Interviewer: What surface does this nanobody cover? Its target is a single-stranded DNA-binding protein from Bacillota: MNKVMLIGRICNDLKKKYIGDSTVVQVSLAVQRRFKNSKNEYDTDFVQCELWGHNADFLEKNFSKGDMVAFEGAIRNNNYEKDGVKHYSNKIVVESVYFTGSTLMKKKQ

The starting binder is: QVQLVESGGGLVQPGRSLRLSCAASGYDFSWAPLAWYRQAPGKQRELVASIFIDDPPEYADSVKGRFTISRDNGKNTVYLQMNSLKPEDTAVYYCNVAFTNYWGQGTQVTVSS

Designer: It covers several strands and their adjoining loops, including the target's Cys11, Ser28 and Phe46, with charged residues such as Asp13 and Lys65 alongside. Numbering is sequential along each chain, with no antibody scheme. Every structure and outcome here is a computed prediction, and none is an experimental measurement. Each mutant is compared with the baseline, the best design so far.

Interviewer: Take D28T in CDR1, where the binder's aspartate only grazes the target's Tyr80.

Designer: It ranks far worse, and the binder has no reliable placement. So faint a contact doesn't explain the loss; perhaps the aspartate helps shape the loop.

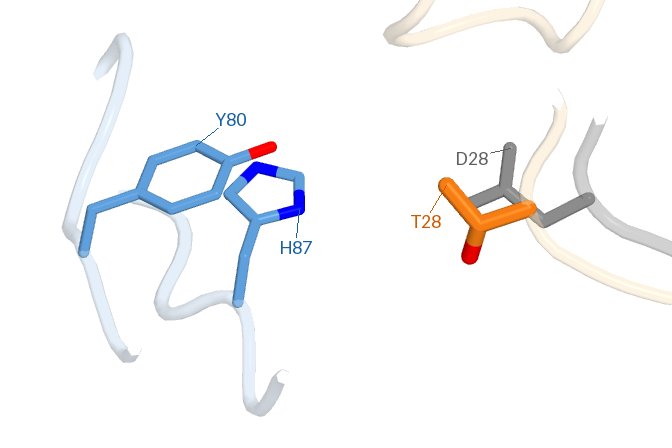
D28T near the target's Tyr80 and His87, with the old side chain gray, the new one orange and target residues blue. Dashes in these pictures mark polar contacts in a single prediction; a bond that most other predictions lack is treated as absent in the text.

Interviewer: What about F99Y? This CDR3 ring rests against the target's Cys11 and Gly66.

Designer: The mutant comes out behind in the prediction, with an uncertain binding position. The added hydroxyl may be hard to accommodate in a snug, nonpolar contact.

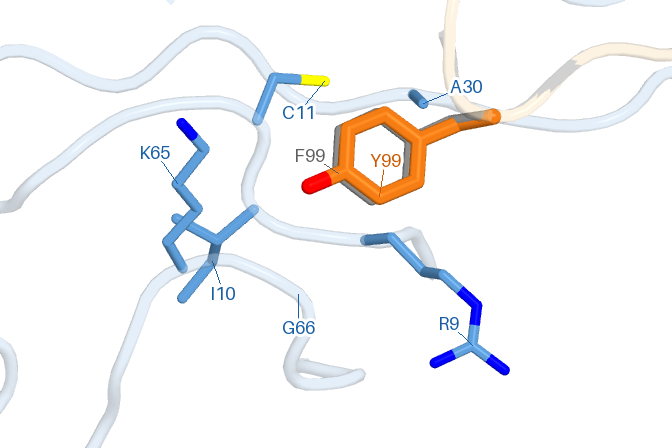
F99Y with the target's Arg9, Cys11, Ala30 and Gly66.

Interviewer: A32L enlarges a CDR1 alanine that touches the target's Phe46.

Designer: That is predicted to weaken binding greatly. No convincing complex emerges, probably because leucine needs more room than there is.

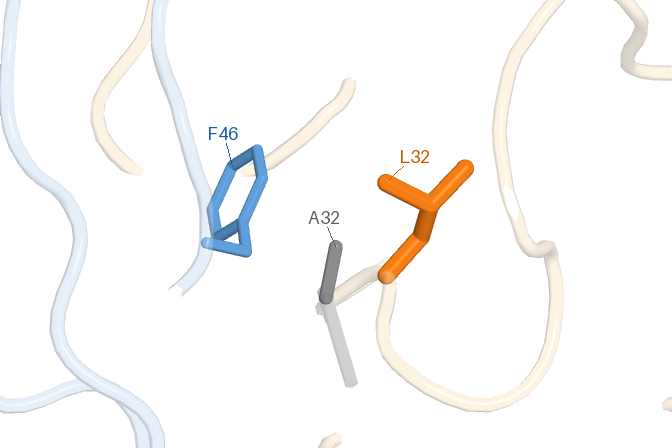
A32L beside the target's Phe46.

Interviewer: And F52K, in CDR2? The phenylalanine lies against the target's Asn12 and Ser28.

Designer: It falls far behind in the prediction, without a dependable docking. A flexible, charged lysine is likely a poor substitute for a flat ring covering that surface.

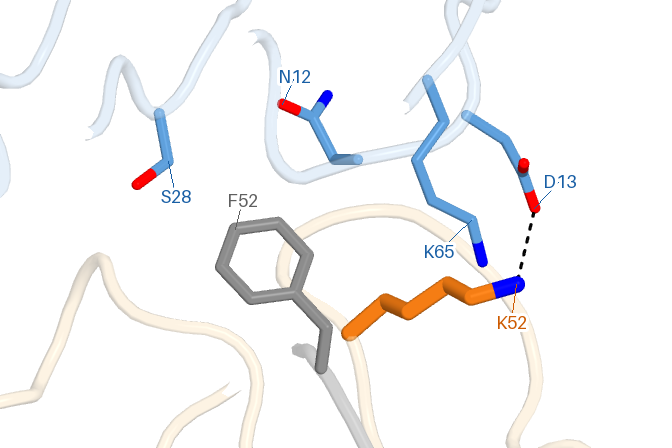
F52K with the target's Asn12, Asp13, Ser28 and Lys65.

Interviewer: T100S removes a methyl group from a CDR3 residue touching the target's Thr44 and Phe46.

Designer: This ranks far better and becomes the baseline. Serine touches the same residues, so the contacts don't explain the gain. Losing the branch might let the loop settle more comfortably.

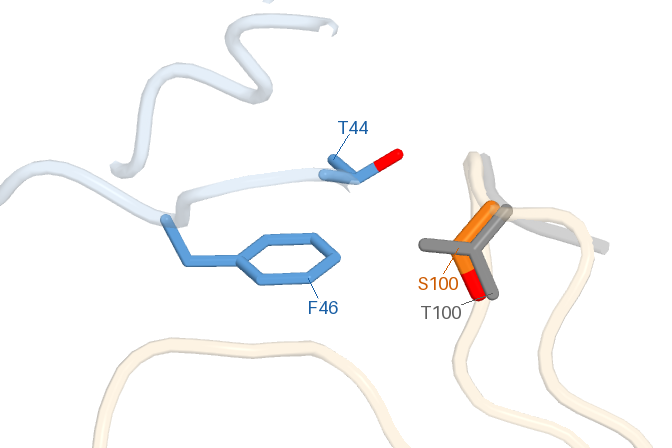
T100S beside the target's Thr44 and Phe46.

Interviewer: In CDR2, the binder's Asp54 just brushes the target's Lys17. What does D54V do?

Designer: It is expected to hurt. Valine meets the target's Asn12, and the binder's Asp55 settles against the target's Asp13, yet added contact brings no benefit. This spot may prefer a polar side chain.

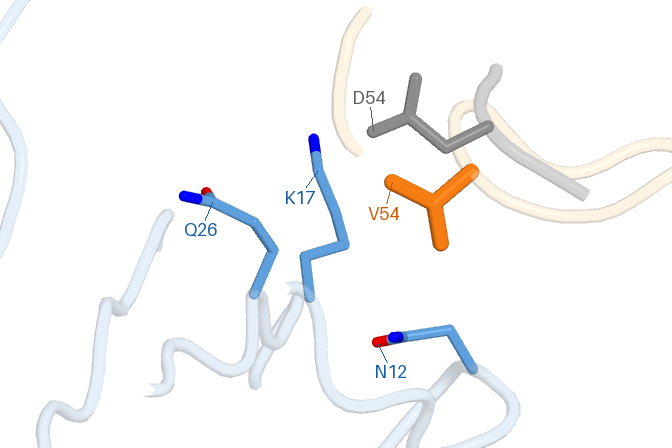
D54V with the target's Asn12, Lys17 and Gln26.

Interviewer: And D54N, replacing the same aspartate near Lys17 with an amide?

Designer: It is predicted to be harmless, ranking about level, so the baseline stays. Asparagine hydrogen-bonds to the target's Gln26, while the binder's Phe52 trades the target's Asn12 and Ser28 for Lys65. Polarity or shape seems to matter more than charge at 54.

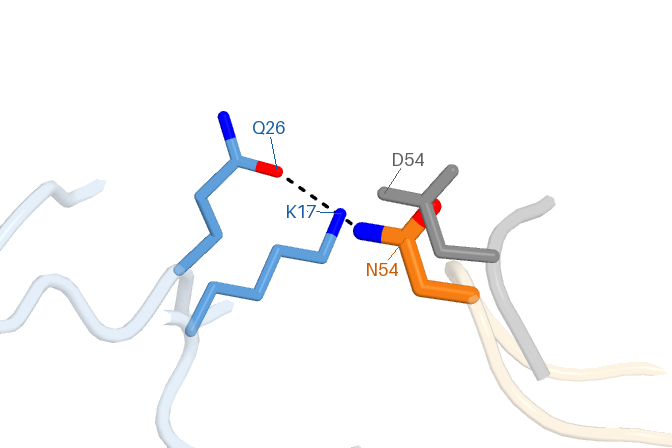
D54N with the target's Lys17 and Gln26.

Interviewer: W31Q alters CDR1. The tryptophan covers the target's Gln26, Val27, Ser28 and Gln48, hydrogen-bonding to Gln48 and, through its own backbone, to Ser28.

Designer: The mutant ranks much worse. Glutamine keeps the backbone bond and still touches Gln48, but the rest goes, and the binder's Phe29 leaves the target's Phe46. A broad ring probably helps seat the whole loop.

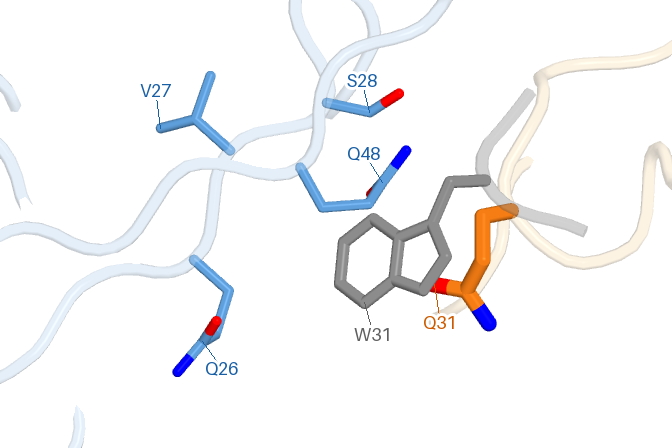
W31Q with the target's Gln26, Val27, Ser28 and Gln48.

Interviewer: D55R reverses a charge in CDR2. The aspartate forms a salt bridge with the target's Lys15 but sits near its like-charged Asp13.

Designer: The reversal is predicted to be harmful. Arginine pairs with Asp13, but the Lys15 bridge disappears and the binder's Trp31 lies less closely against the target's Ser28. The new pairing apparently doesn't repay those losses.

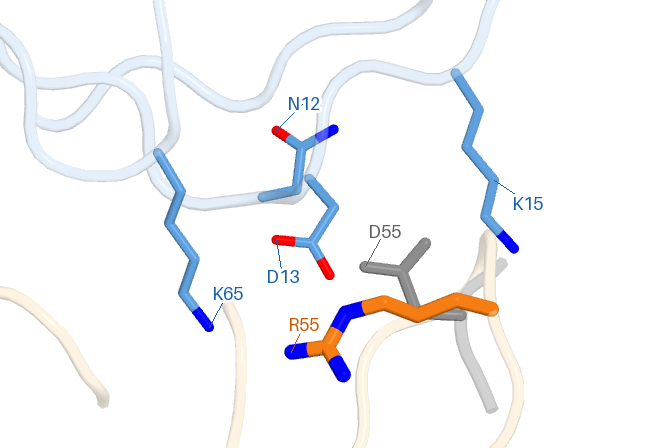
D55R with the target's Asp13, Lys15 and Lys65.

Interviewer: How about W31S, shrinking the tryptophan that spans the target's Gln26, Val27, Ser28 and Gln48?

Designer: Expect it to hurt badly. The prediction cannot place the binder with confidence. As with glutamine, a polar side chain without a ring seems unable to cover this patch.

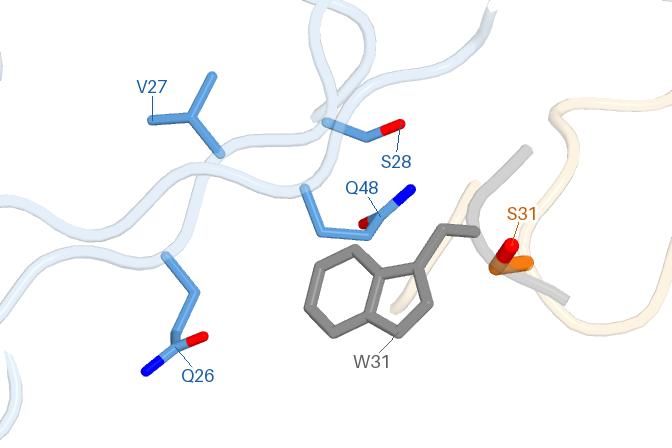
W31S with the target's Gln26, Val27, Ser28 and Gln48.

Interviewer: Now F99L. In this baseline, the ring contacts the target's Arg9, Cys11, Lys65 and Gly66.

Designer: Leucine ranks worse. It holds Arg9 and Cys11 but misses Lys65 and Gly66, and the binder's Trp31 loses some contact too. Being hydrophobic is apparently not enough without phenylalanine's reach and flat shape.

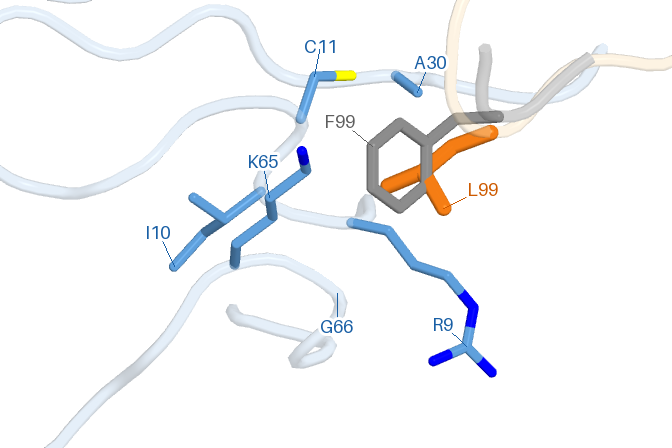
F99L with the target's Arg9, Cys11, Lys65 and Gly66.

Interviewer: W31F/P33L/E58Y combines mutations. The binder's Trp31 covers the target's Gln26 to Ser28 and Gln48, Pro33 touches the target's Cys11 and Phe46, and Glu58 in CDR2 now lies near the target's like-charged Asp13.

Designer: Together they come out ahead in the prediction, and all carry forward. Phe31 keeps the backbone bond to Ser28 and the contact with Gln48, Leu33 only skims Cys11 and Lys65, and Tyr58 finds no lasting partner. The binder's Phe52 also gains the target's Cys11, and the backbone of its Asp54 bonds to the target's Lys15. Keeping a ring at 31 while easing repulsion at 58 may contribute, but no single mutation can take the credit.

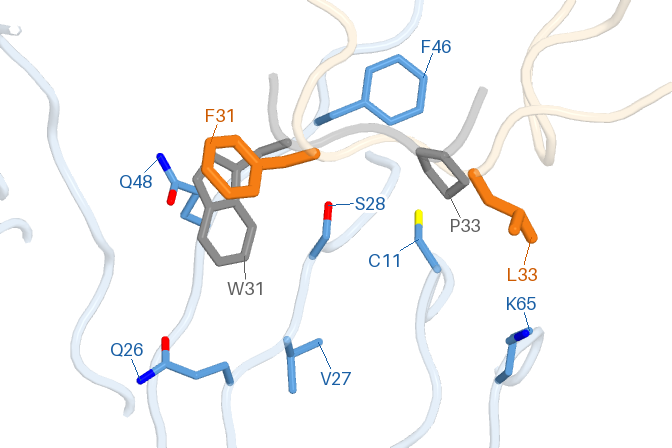
W31F/P33L with the target's Cys11, Ser28, Phe46 and Gln48.

Interviewer: What of N101D? This CDR3 asparagine hydrogen-bonds to the backbone of the target's Tyr42.

Designer: It is predicted to weaken binding sharply. The bond survives, so the likelier cause is the new negative charge beside a target loop carrying Glu41 and Asp43.

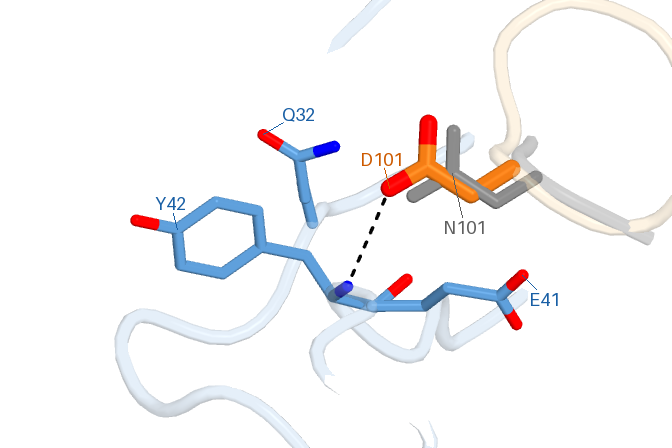
N101D with the target's Gln32, Glu41 and Tyr42.

Interviewer: Consider F29Y/D55A/V97I. The binder's Phe29 and Val97 both touch the target's Phe46, while its Asp55 bonds to the backbone of the target's Asp13 and pairs with Lys15.

Designer: The combination lands far behind in the prediction, with no trustworthy arrangement of the chains. Alanine cannot make those polar links, and the larger side chains may crowd Phe46, but their effects can't be separated.

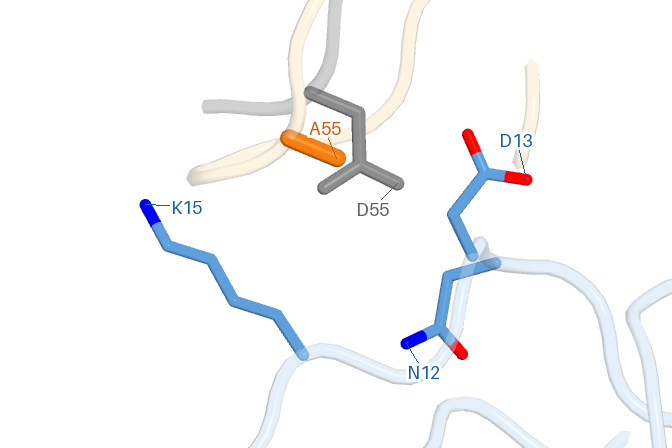
D55A with the target's Asn12, Asp13 and Lys15.

Interviewer: Y58D replaces the tyrosine that has no stable contact with the target.

Designer: It is predicted to strengthen binding and becomes the baseline. Aspartate forms a salt bridge with the target's Lys65, as glutamate did in the starting design. The shorter acid may make that pairing while staying clearer of the target's Asp13.

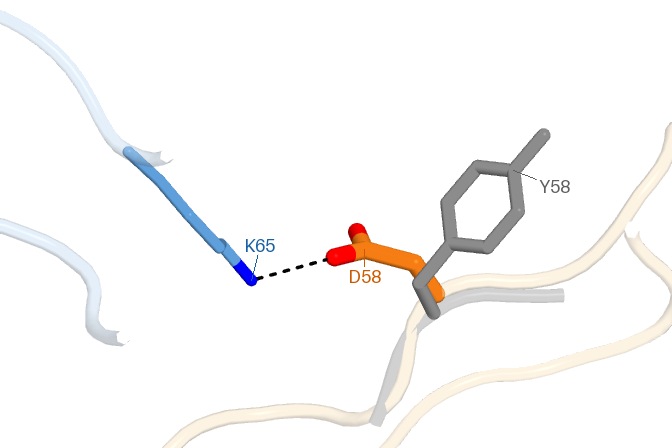
Y58D beside the target's Lys65.

Interviewer: F99G removes the ring, which now sits against the target's Arg9, Cys11, Ala30 and Gly66.

Designer: That ranks far worse, and the binding mode becomes unclear. Glycine presumably leaves a hollow and makes CDR3 floppier.

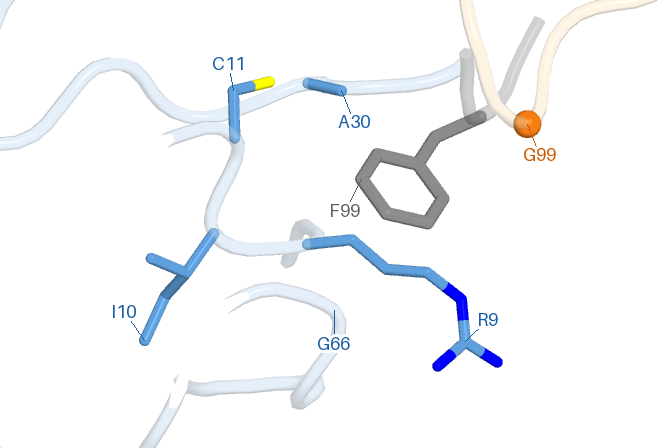
F99G laid onto the earlier design's pose, with the target's Arg9, Cys11, Ala30 and Gly66.

Interviewer: A32S adds a hydroxyl to the alanine against the target's Phe46.

Designer: It is expected to hurt. Serine still touches Phe46, and the binder's Tyr102 now does too, but a hydroxyl likely suits that ring poorly. Taken with leucine, this suggests a position that needs something both small and nonpolar.

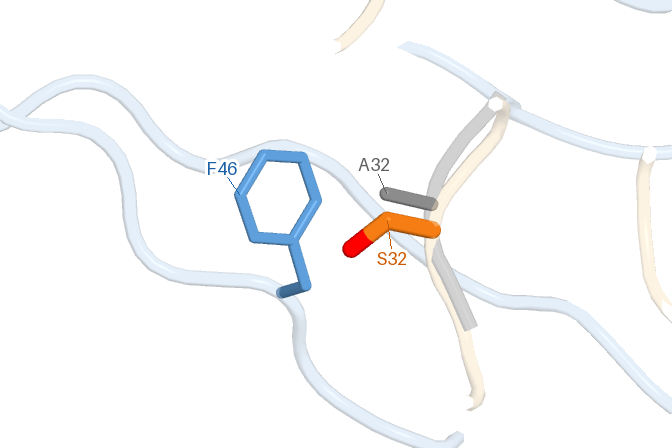
A32S beside the target's Phe46.

Interviewer: And Y27F in CDR1? The tyrosine leans on the target's Phe46 and hydrogen-bonds to its backbone.

Designer: The mutant comes out behind in the prediction. The ring contact remains, but the bond goes, and the binder's Phe29 slips off Phe46. The hydroxyl probably anchors this part of the loop.

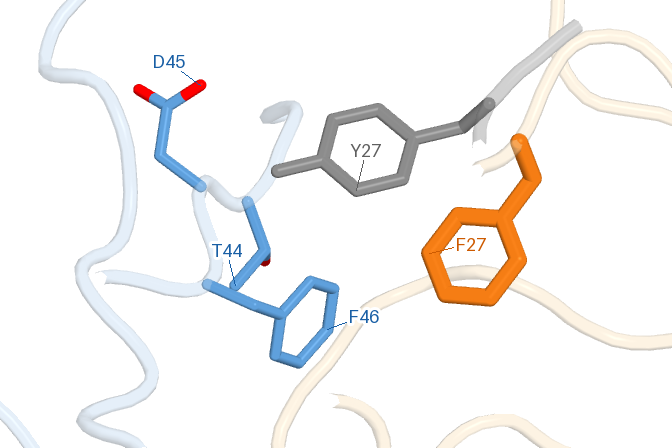
Y27F with the target's Thr44, Asp45 and Phe46.

Interviewer: F99R puts a positive charge where the ring meets the target's Arg9, Cys11, Ala30 and Gly66.

Designer: It is predicted to be very harmful, leaving no well-defined complex. Arginine would bring charge into a largely nonpolar contact, close to the target's own Arg9.

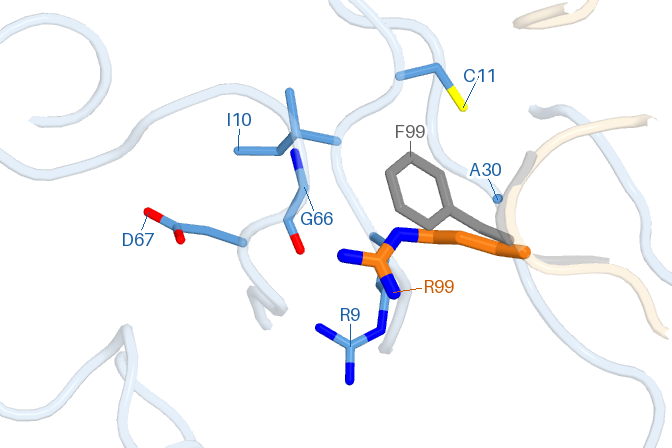
F99R laid onto the earlier design's pose, with the target's Arg9, Cys11, Gly66 and Asp67.

Interviewer: Which design is best overall?

Designer: The one carrying W31F/P33L/E58D/T100S relative to the start. It ranks far better than the starting design, and its interface is predicted with confidence: QVQLVESGGGLVQPGRSLRLSCAASGYDFSFALLAWYRQAPGKQRELVASIFIDDPPDYADSVKGRFTISRDNGKNTVYLQMNSLKPEDTAVYYCNVAFSNYWGQGTQVTVSS

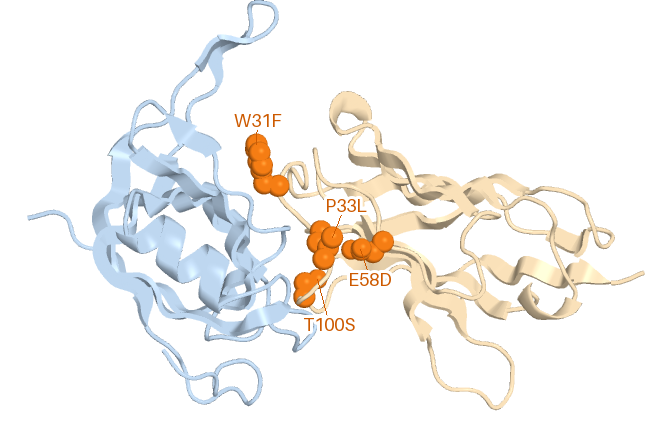
The whole final complex, with the target pale blue, the binder pale orange and side chains that differ from the start as orange spheres.

Interviewer: So what does this target want from a binder?

Designer: The predictions favor a close fit around the target's Phe46, supplied by the binder's Tyr27 with its hydroxyl, Phe29, Val97 and a small, nonpolar Ala32. Nearby, serine at 100 is preferred to threonine. They also favor aromatic rings at binder positions 31 and 52, near the target's Ser28, and phenylalanine at 99 against the target's Cys11 and Gly66. Leu33 and the choice of phenylalanine at 31 are supported only as part of a combination.

Among the binder's polar residues, the predictions favor Asp55 facing the target's Lys15, Asp58 facing its Lys65, aspartate or asparagine at 54, a neutral Asn101 by the acidic loop, and keeping Asp28. They argue against bulk or polarity at 32, trading the rings for small or charged side chains, and assuming that an extra contact or salt bridge will improve a design.